A histidine at the start of a helix marks this site, beside a stretch of leucines and alanines bordered by arginines. The target is a polymerase beta nucleotidyltransferase domain-containing protein from Candidatus Bipolaricaulota, and the binder is a nanobody.

Target sequence: MIESTPSLLLGPTVRHDGILARALGTAGAREGCSAQRFLADLRAGDPGAHSAFRYALAQEFCTYVSGLGSAFQAVYVYGSTMDGRTRPSSDVDIIAWVERKSDTVESLLWRLNRLLTQGYRTLTGCTSLRSLFDIHLVDNEDVELGRGYGSVIRSVWTAPVCLWRR

Starting nanobody: QVQLQESGGGLVQAGGSLRLSCAASGISSDFVIMAWYRQTPGKQRERIAIILSESLKIYVDSVKGRFTISRDDAKNTMYLQMNSLIPEDTAVYYCNLTEITEDGSKSFWGRGTQVTVSS

Modelled complex:
């Protein structure tokens, strides 16, 4: 039996079928088409459908990480993902702001991304996608000091879209 | 290893009903997509229904409103309730399960069950 809530297990637990299904339903509804039509558009490689589905998946990713506790401060999307003409093989650029970087957090995000990538490939038929998300971790120090992708968050010229903030 | 066995096919008069079952064993992942396909001779296998979750079931237009996909996780069994059958529904019906892991996906198929709808 698969529960709708995160497991109480000590290690990372990824609830995968809920994320894909919710994202598909949300994206289809936003596009004003049936789930059947939306899925057909995805399998045909329609750039608008892929862009909508990826945005919904990024939002579900935010929901998932927000439920893991207080370590996560914000999640942003930036770069070419924002232009709305995403090719099926393109990834989604994400900046994930955590209080403190750790190998545990990095491993969790990497594993979640791999699982969602395989789910995306299976559902859409897009075998050329290597990675759904391109995730860049930043911590409080990076943001405060403007280091690496912490400076992208503070940019007034190319500010990323904040999907979720604590 | 995943194994799938369909049952419930047979001969039925137009307007009648059948319920197909797909019993699954050997599932090792909690990330699976299950679907029903059908195939008539000389045509490509057509996916007619997918169950992604209890709240998201997707049908092709030709069966929408007449067929219902469902899943009983306690029994590891998927069903296809087929109502208002017409001769064009005559086909071999296949159960499909795709297991998804961090490293890839693997599809498994049942042997199929024949459904024949007489006029």
């Amino acid at each position: 039996m698969i529960e709708s809530t995160p497991s109480l297990l000590l290690g990372p637990t990824v609830r995968h079928d809920g994320i894909l299904a919710r994202a598909l339903g949300t994206a289809g509804a936003r596009e004003g088409c049936s789930a059947q039509r939306f899925l057909a558009d995805l399998r045909a490689g329609d750039p608008g459908a892929h862009s909508a589905f990826r945005y919904a998946l990024a939002q579900e990713f935010c929901t998932y990480v927000s439920g893991l506790g207080s370590a996560f401060q914000a999640v942003y999307v930036y770069g070419s993902t924002m232009d709305g003409r995403t090719r099926p093989s393109s990834d989604v650029d994400i900046i994930a702001w955590v209080e403190r970087k750790s190998d545990t957090v990095e491993s969790l995000l990497w594993r979640l991304n791999r699982l969602l990538t395989q789910g995306y490939r299976t559902l859409t038929g897009c075998t050329s996608l290597r990675s759904l998300f391109d995730i860049h971790l930043v911590d409080n120090e990076d943001v405060e000091l403007g280091r690496g992708y912490g400076s992208v968050i503070r940019s007034v010229w190319t500010a990323p879209v904040c999907l979720w903030r604590r | 290893q995943v194994q799938l066995q369909e049952s419930g096919g047979g001969l039925v008069q137009a307007g009648g009903s059948l319920r197909l079952s797909c019993a699954a064993s050997g599932i090792s992942s909690d990330f699976v997509i299950m679907a029903w396909y059908r195939q008539t001779p000389g045509k490509q296998r057509e996916r007619i229904a997918i169950i992604l979750s209890e709240s998201l079931k997707i049908y092709v237009d030709s069966v929408k409103g007449r067929f219902t996909i469902s899943r009983d996780d306690a029994k590891n069994t998927m069903y296809l309730q087929m109502n208002s059958l017409i001769p064009e529904d005559t086909a071999v019906y296949y159960c499909n399960l795709t297991e998804i892991t961090e490293d890839g996906s693997k599809s498994f198929w049942g042997r199929g069950t024949q459904v024949t709808v007489s006029s």

All structures are predictions, and every change in binding is a computational model's assessment of them rather than a measurement. Numbering runs sequentially along each chain and follows no antibody scheme. Each trial alters the parent, meaning the best design so far.

## Trial 1: E102D and S105Y

In the binder's CDR3, E102 forms a salt bridge with target R111 and a backbone hydrogen bond to R114, while S105 hydrogen-bonds to target T122. What happens when E102D and S105Y come together?

The variant scores far below the parent, and the model cannot place it reliably on the target. A shorter acid may struggle to reach R111, or tyrosine may crowd T122, but neither replacement is tested alone.

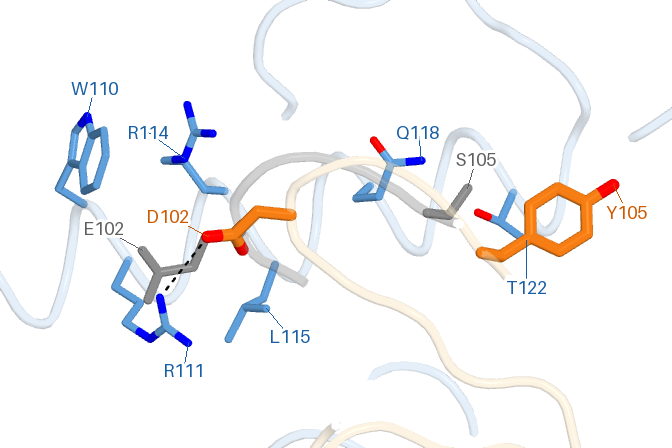
E102D and S105Y near target R111, R114 and T122, with old side chains gray, new ones orange and target residues blue. Throughout, dashed lines are the polar contacts of just the one model drawn; only those that persist from model to model count as bonds in the text.

## Trial 2: L56I

Binder L56, in CDR2, rests against target A21 and L24. How does L56I, a change of shape at equal size, fare?

It scores below the parent. Isoleucine keeps A21 but loses L24, which suggests that branching close to the backbone covers this nonpolar patch less well.

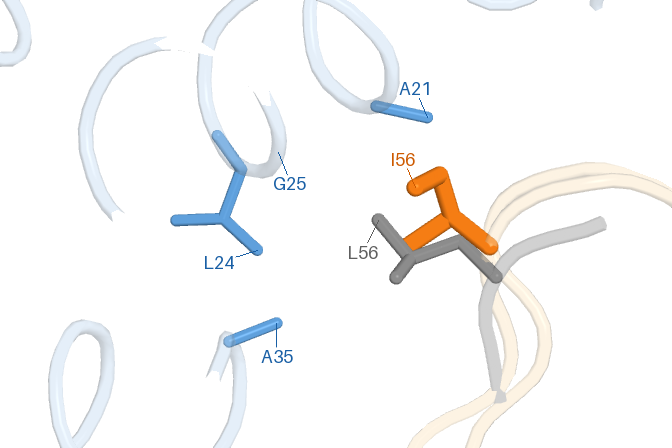
L56I beside target A21, L24, G25 and A35.

## Trial 3: I58R

Also in CDR2, I58 lies against target A35 and Q36. What does I58R do?

The result is far below the parent, with no dependable binding pose. No contacts are available to explain it, though a long, charged side chain plausibly suits this spot less well than a compact hydrophobic one.

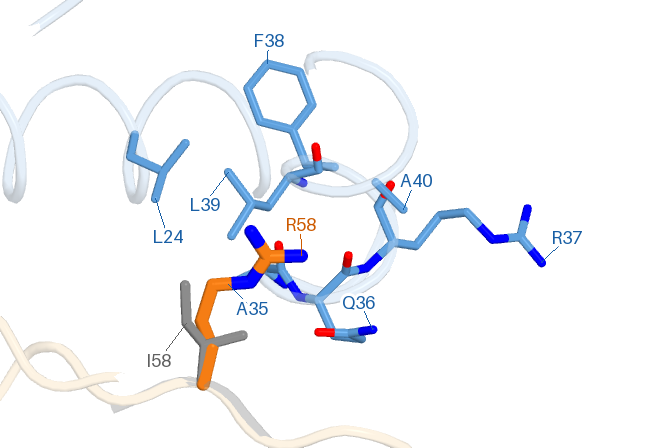
I58R laid onto the parent's pose, near target A35, Q36 and L39.

## Trial 4: D30N and S53G

D30 in CDR1 touches and hydrogen-bonds to target H16, while S53 in CDR2 only grazes target A21. How does the combination of D30N and S53G compare?

It scores above the parent and takes its place. Both new residues make only faint contact, N30 with target R15, H16 and D17, and G53 with D17, G18 and A21. However, binder L52 now settles against target L20 and A21. Glycine may let CDR2 sit closer, although the credit cannot be divided between the replacements.

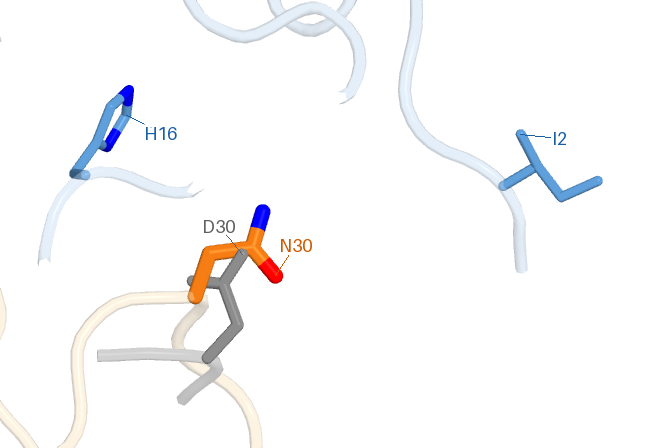
D30N with target I2 and H16.

## Trial 5: I33V

In this parent, I33 of CDR1 just brushes target T122. What follows from trimming it by one carbon with I33V?

The design scores below the parent. Valine holds no lasting contact with the target, so the extra reach of isoleucine seems useful even where its contact looks marginal.

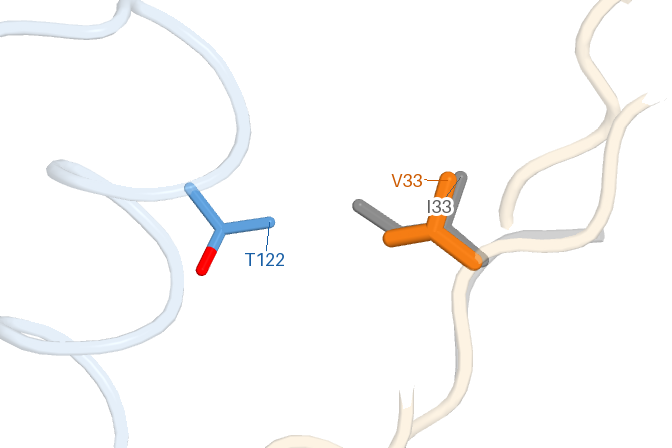
I33V near target T122.

## Trial 6: L56F

Binder L56 still meets target A21 and L24. How does an aromatic ring, introduced by L56F, perform there?

This variant scores above the parent and is carried forward. F56 retains both contacts and extends to target A35, probably covering the hydrophobic patch more fully. Elsewhere, binder N30 gains contact with target L10 and R15 and a hydrogen bond to the V14 backbone.

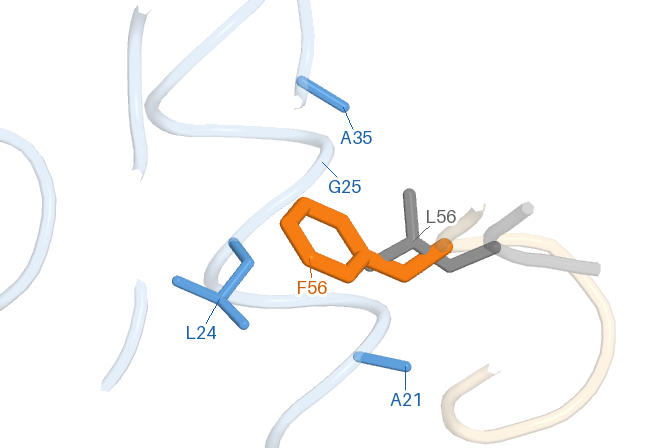
L56F among target A21, L24, G25 and A35.

## Trial 7: L52H

L52 in CDR2 now sits against target D17, L20 and A21. What is the effect of L52H?

Histidine puts the design far below the parent, and no trustworthy pose emerges. One reasonable inference is that a polar ring is a poor substitute for leucine against the nonpolar side chains of L20 and A21.

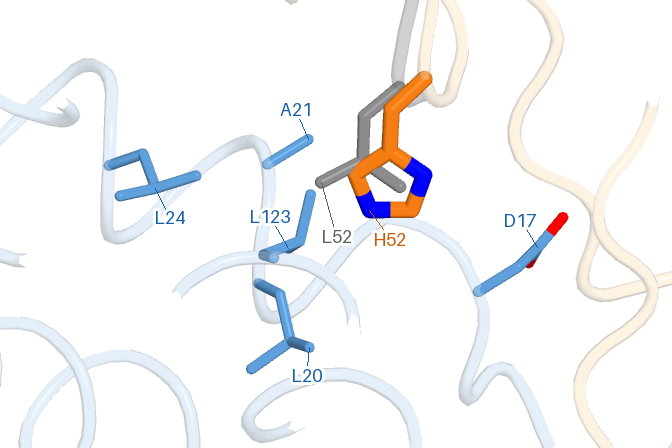
L52H near target D17, L20, A21 and L24.

## Trial 8: F31L

F31 in CDR1 spans target H16, D17 and L20 on one helix and L115, L116 and G119 on another. Where does F31L leave the design?

It scores about level with the parent, which is retained. Leucine keeps H16, D17, L20 and L115 but misses L116 and G119. The hydrogen bond from binder N30 to target V14 also goes, as does the contact of binder I33 with target T122. A smaller hydrophobic residue apparently covers the essential part of this pocket.

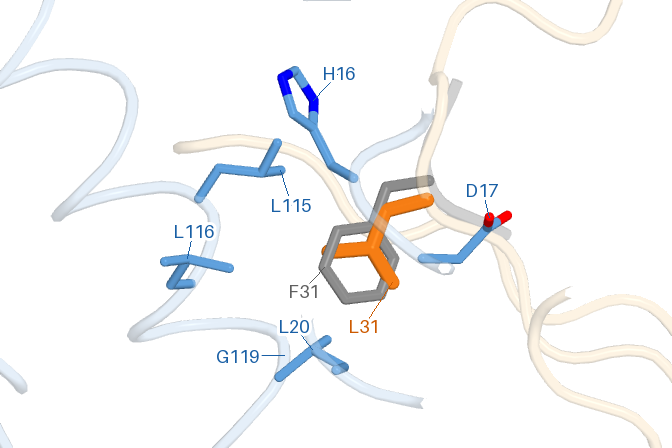
F31L with target H16, D17, L20, L115, L116 and G119.

## Trial 9: N30P

Binder N30 touches target L10 and R15, hydrogen-bonds to the V14 backbone, and bonds to R15 through its own backbone. What comes of N30P?

The variant falls below the parent. Proline rests on target T13 instead. Binder F56 gains target G25, but binder F31 loses target L116, and binder V32 and L52 lose interactions with target D17. Proline restricts the backbone and lacks an amide hydrogen, so it may reshape CDR1 and disturb its neighbours.

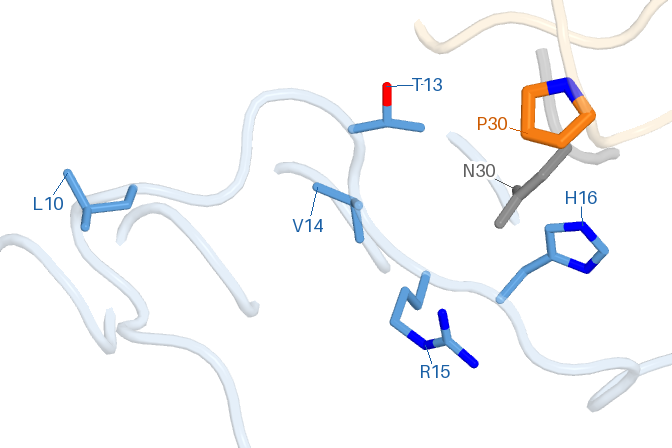
N30P beside target L10, T13, V14 and R15.

## Trial 10: T101Y

T101 in CDR3 makes only glancing contact with target L115 and Q118. How does the bulkier side chain of T101Y fare?

It scores above the parent and becomes the new one. Tyrosine still only skims the same residues, and binder N30 loses its contact with target L10. The contacts do not explain the gain.

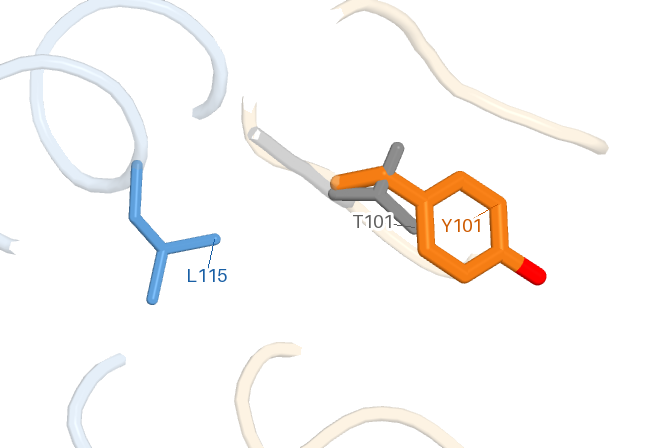
T101Y near target L115.

## Trial 11: F56L

Binder F56 now covers target A21, L24, A35 and L39. With Y101 in place, what does restoring leucine through F56L do?

The reversal scores far below the parent. Leucine reaches only A21 and L24. Binder N30 also loses hydrogen bonds to target V14 and H16, and framework D73 no longer presses against target R15. Together with trial 6, this suggests that the ring's wider coverage helps seat the whole nanobody.

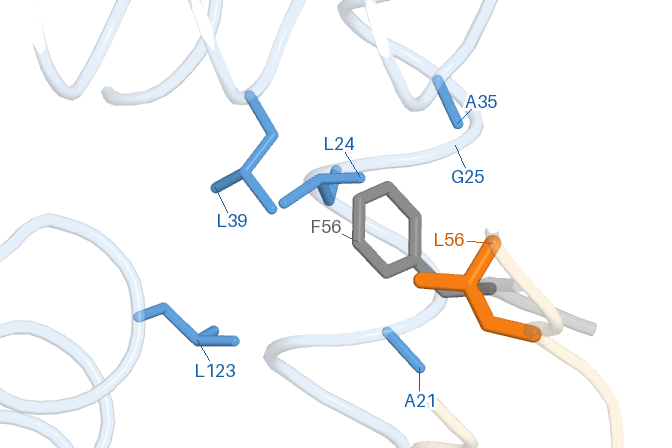
F56L among target A21, L24, A35 and L39.

## Trial 12: F31N and I100T

Binder F31 occupies the pocket between target H16 and L115, while I100 in CDR3 lies along target L115, Q118, G119 and T122. What happens with the polar pair F31N and I100T?

Together they score far below the parent. N31 hydrogen-bonds to target V14 and H16, and T100 to H16, but neither touches L115 or G119. Binder N30 and V32 lose their earlier hydrogen bonds. The new polar contacts probably fail to repay the lost hydrophobic burial, though each replacement's share is unknown.

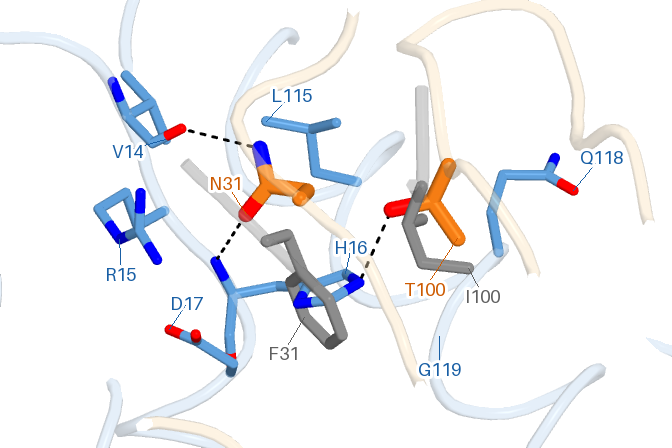
F31N and I100T with target V14, H16, L115, Q118 and G119.

## Trial 13: S29G

S29 in CDR1 lightly touches target R15. What results when S29G removes its side chain?

The score is essentially unchanged, and the parent stays. Glycine grazes R15 much as serine does. Binder N30 gains contact with target H16, while binder V32 loses its hydrogen bond to target D17 and binder D73 its close contact with R15. The serine side chain appears to contribute little.

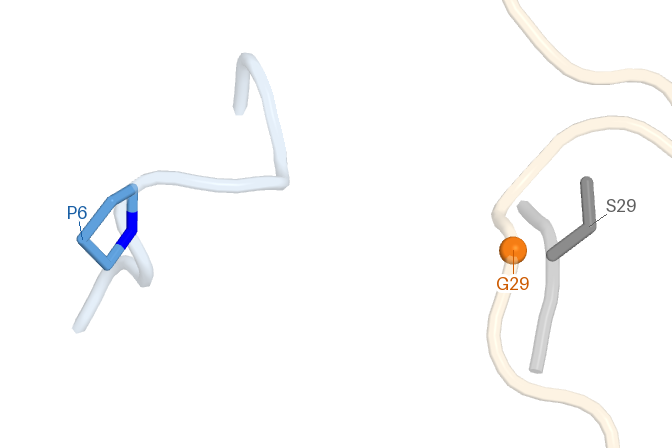
S29G with target P6.

## Trial 14: N30Q

In the parent, binder N30 hydrogen-bonds to the backbone of target V14 and to H16, including a backbone-to-backbone bond. How does the longer amide of N30Q compare?

It scores on a par with the parent and is not adopted. Glutamine merely brushes target L10, R15, H16 and D17. Losing the asparagine's hydrogen bonds costs little, perhaps because water can satisfy the same groups.

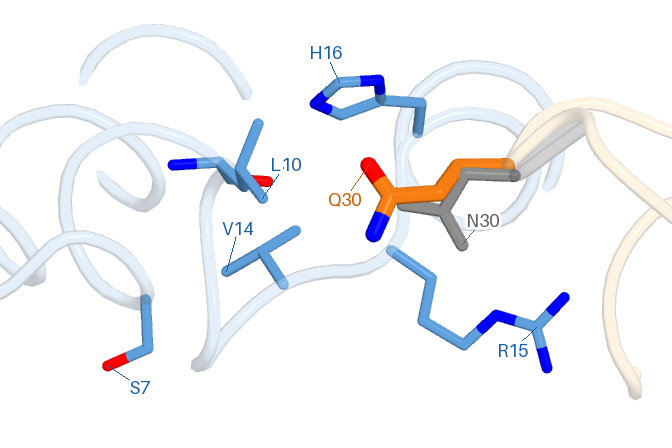
N30Q near target L10, V14, R15 and H16.

## Trial 15: F31P

Binder F31 bridges the target helices bearing L20 and L115. What does F31P do to the design?

It lands far below the parent. Proline keeps only target H16 and D17, and hydrogen bonds from binder N30 and V32 disappear, although CDR3 gains contacts with target L115 and T122. Since the tolerated leucine still reaches L20 and L115, the likely cause is an emptied pocket, compounded by a constrained backbone.

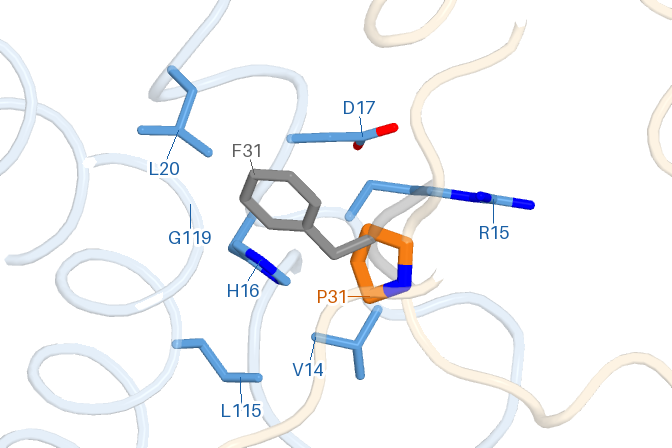
F31P with target H16, D17, L20 and L115.

## Trial 16: S29T and F31W

Binder S29 skims target R15, and binder F31 contacts target H16, D17, L20, L115, L116 and G119. How do S29T and F31W fare together?

The pair scores far below the parent. T29 has no stable contact, while W31 touches the same residues as phenylalanine. Hydrogen bonds from binder N30 and V32 to target V14, H16 and D17 are lost. The larger ring may push CDR1 out of position, but a contribution from threonine cannot be excluded.

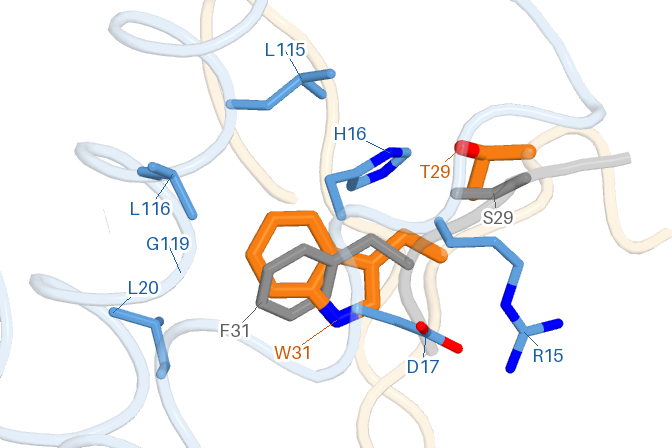
S29T and F31W near target R15, H16, L20 and L115.

## Trial 17: I50E and F56Y

In CDR2, I50 scarcely reaches target L123, while F56 lies across target A21, L24, A35 and L39. What is the outcome of I50E with F56Y?

This variant scores far below the parent. E50 forms a salt bridge with target R43, and Y56 hydrogen-bonds to the A35 backbone but loses L39. Binder N30 also loses its backbone pairing with target H16. Stripping water from the new polar groups may cost more than their bonds return, though either replacement could be responsible.

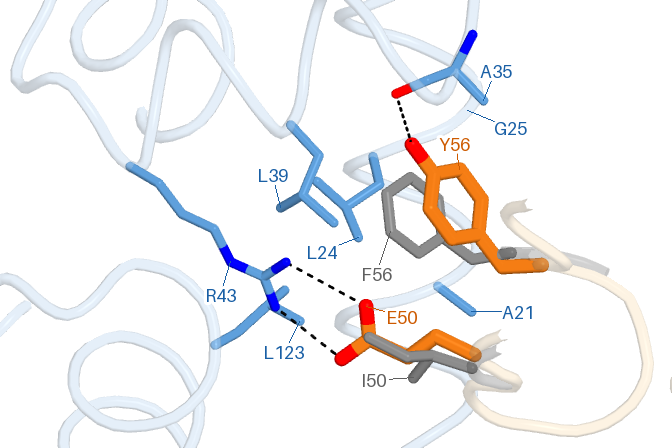
I50E and F56Y with target A35, L39, R43 and L123.

## The resulting design

The best design is that of trial 10, which carries D30N, S53G, L56F and T101Y. Its predicted binding scores far above that of the starting nanobody, and its interface is modelled with confidence.

Final nanobody: QVQLQESGGGLVQAGGSLRLSCAASGISSNFVIMAWYRQTPGKQRERIAIILGESFKIYVDSVKGRFTISRDDAKNTMYLQMNSLIPEDTAVYYCNLTEIYEDGSKSFWGRGTQVTVSS

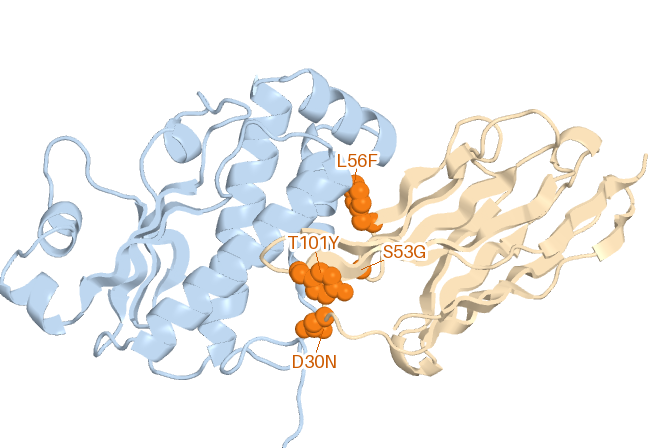
The whole final complex, with the target pale blue, the binder pale orange and the side chains that differ from the start as orange spheres.

## What this target wants

The predictions favor well-fitted hydrophobic side chains at the centre of the interface. Binder position 31 suits phenylalanine or leucine, both of which reach target L20 and L115. Position 56 does best with phenylalanine, spanning target A21, L24, A35 and L39. Around these, the favored binder keeps leucine at 52 and isoleucine at 33, 58 and 100, although position 100 is never tested alone.

At the rim, binder E102 pairs with target R111, and framework R71 and D73 pair with target D17 and R15, respectively. Binder position 30 accepts asparagine or glutamine, and 29 accepts serine or glycine. G53 is favored in combination with N30, and Y101 for reasons the contacts leave open.

The predictions argue against proline at binder positions 30 and 31, smaller side chains at 33 and 56, and polar or charged residues at 52 and 58. Tryptophan at 31 and a shorter acid at 102 are suspect, on the evidence of paired replacements only. Variants that trade hydrophobic contact for new hydrogen bonds or a salt bridge score far below their parent, so covering the nonpolar surface comes first.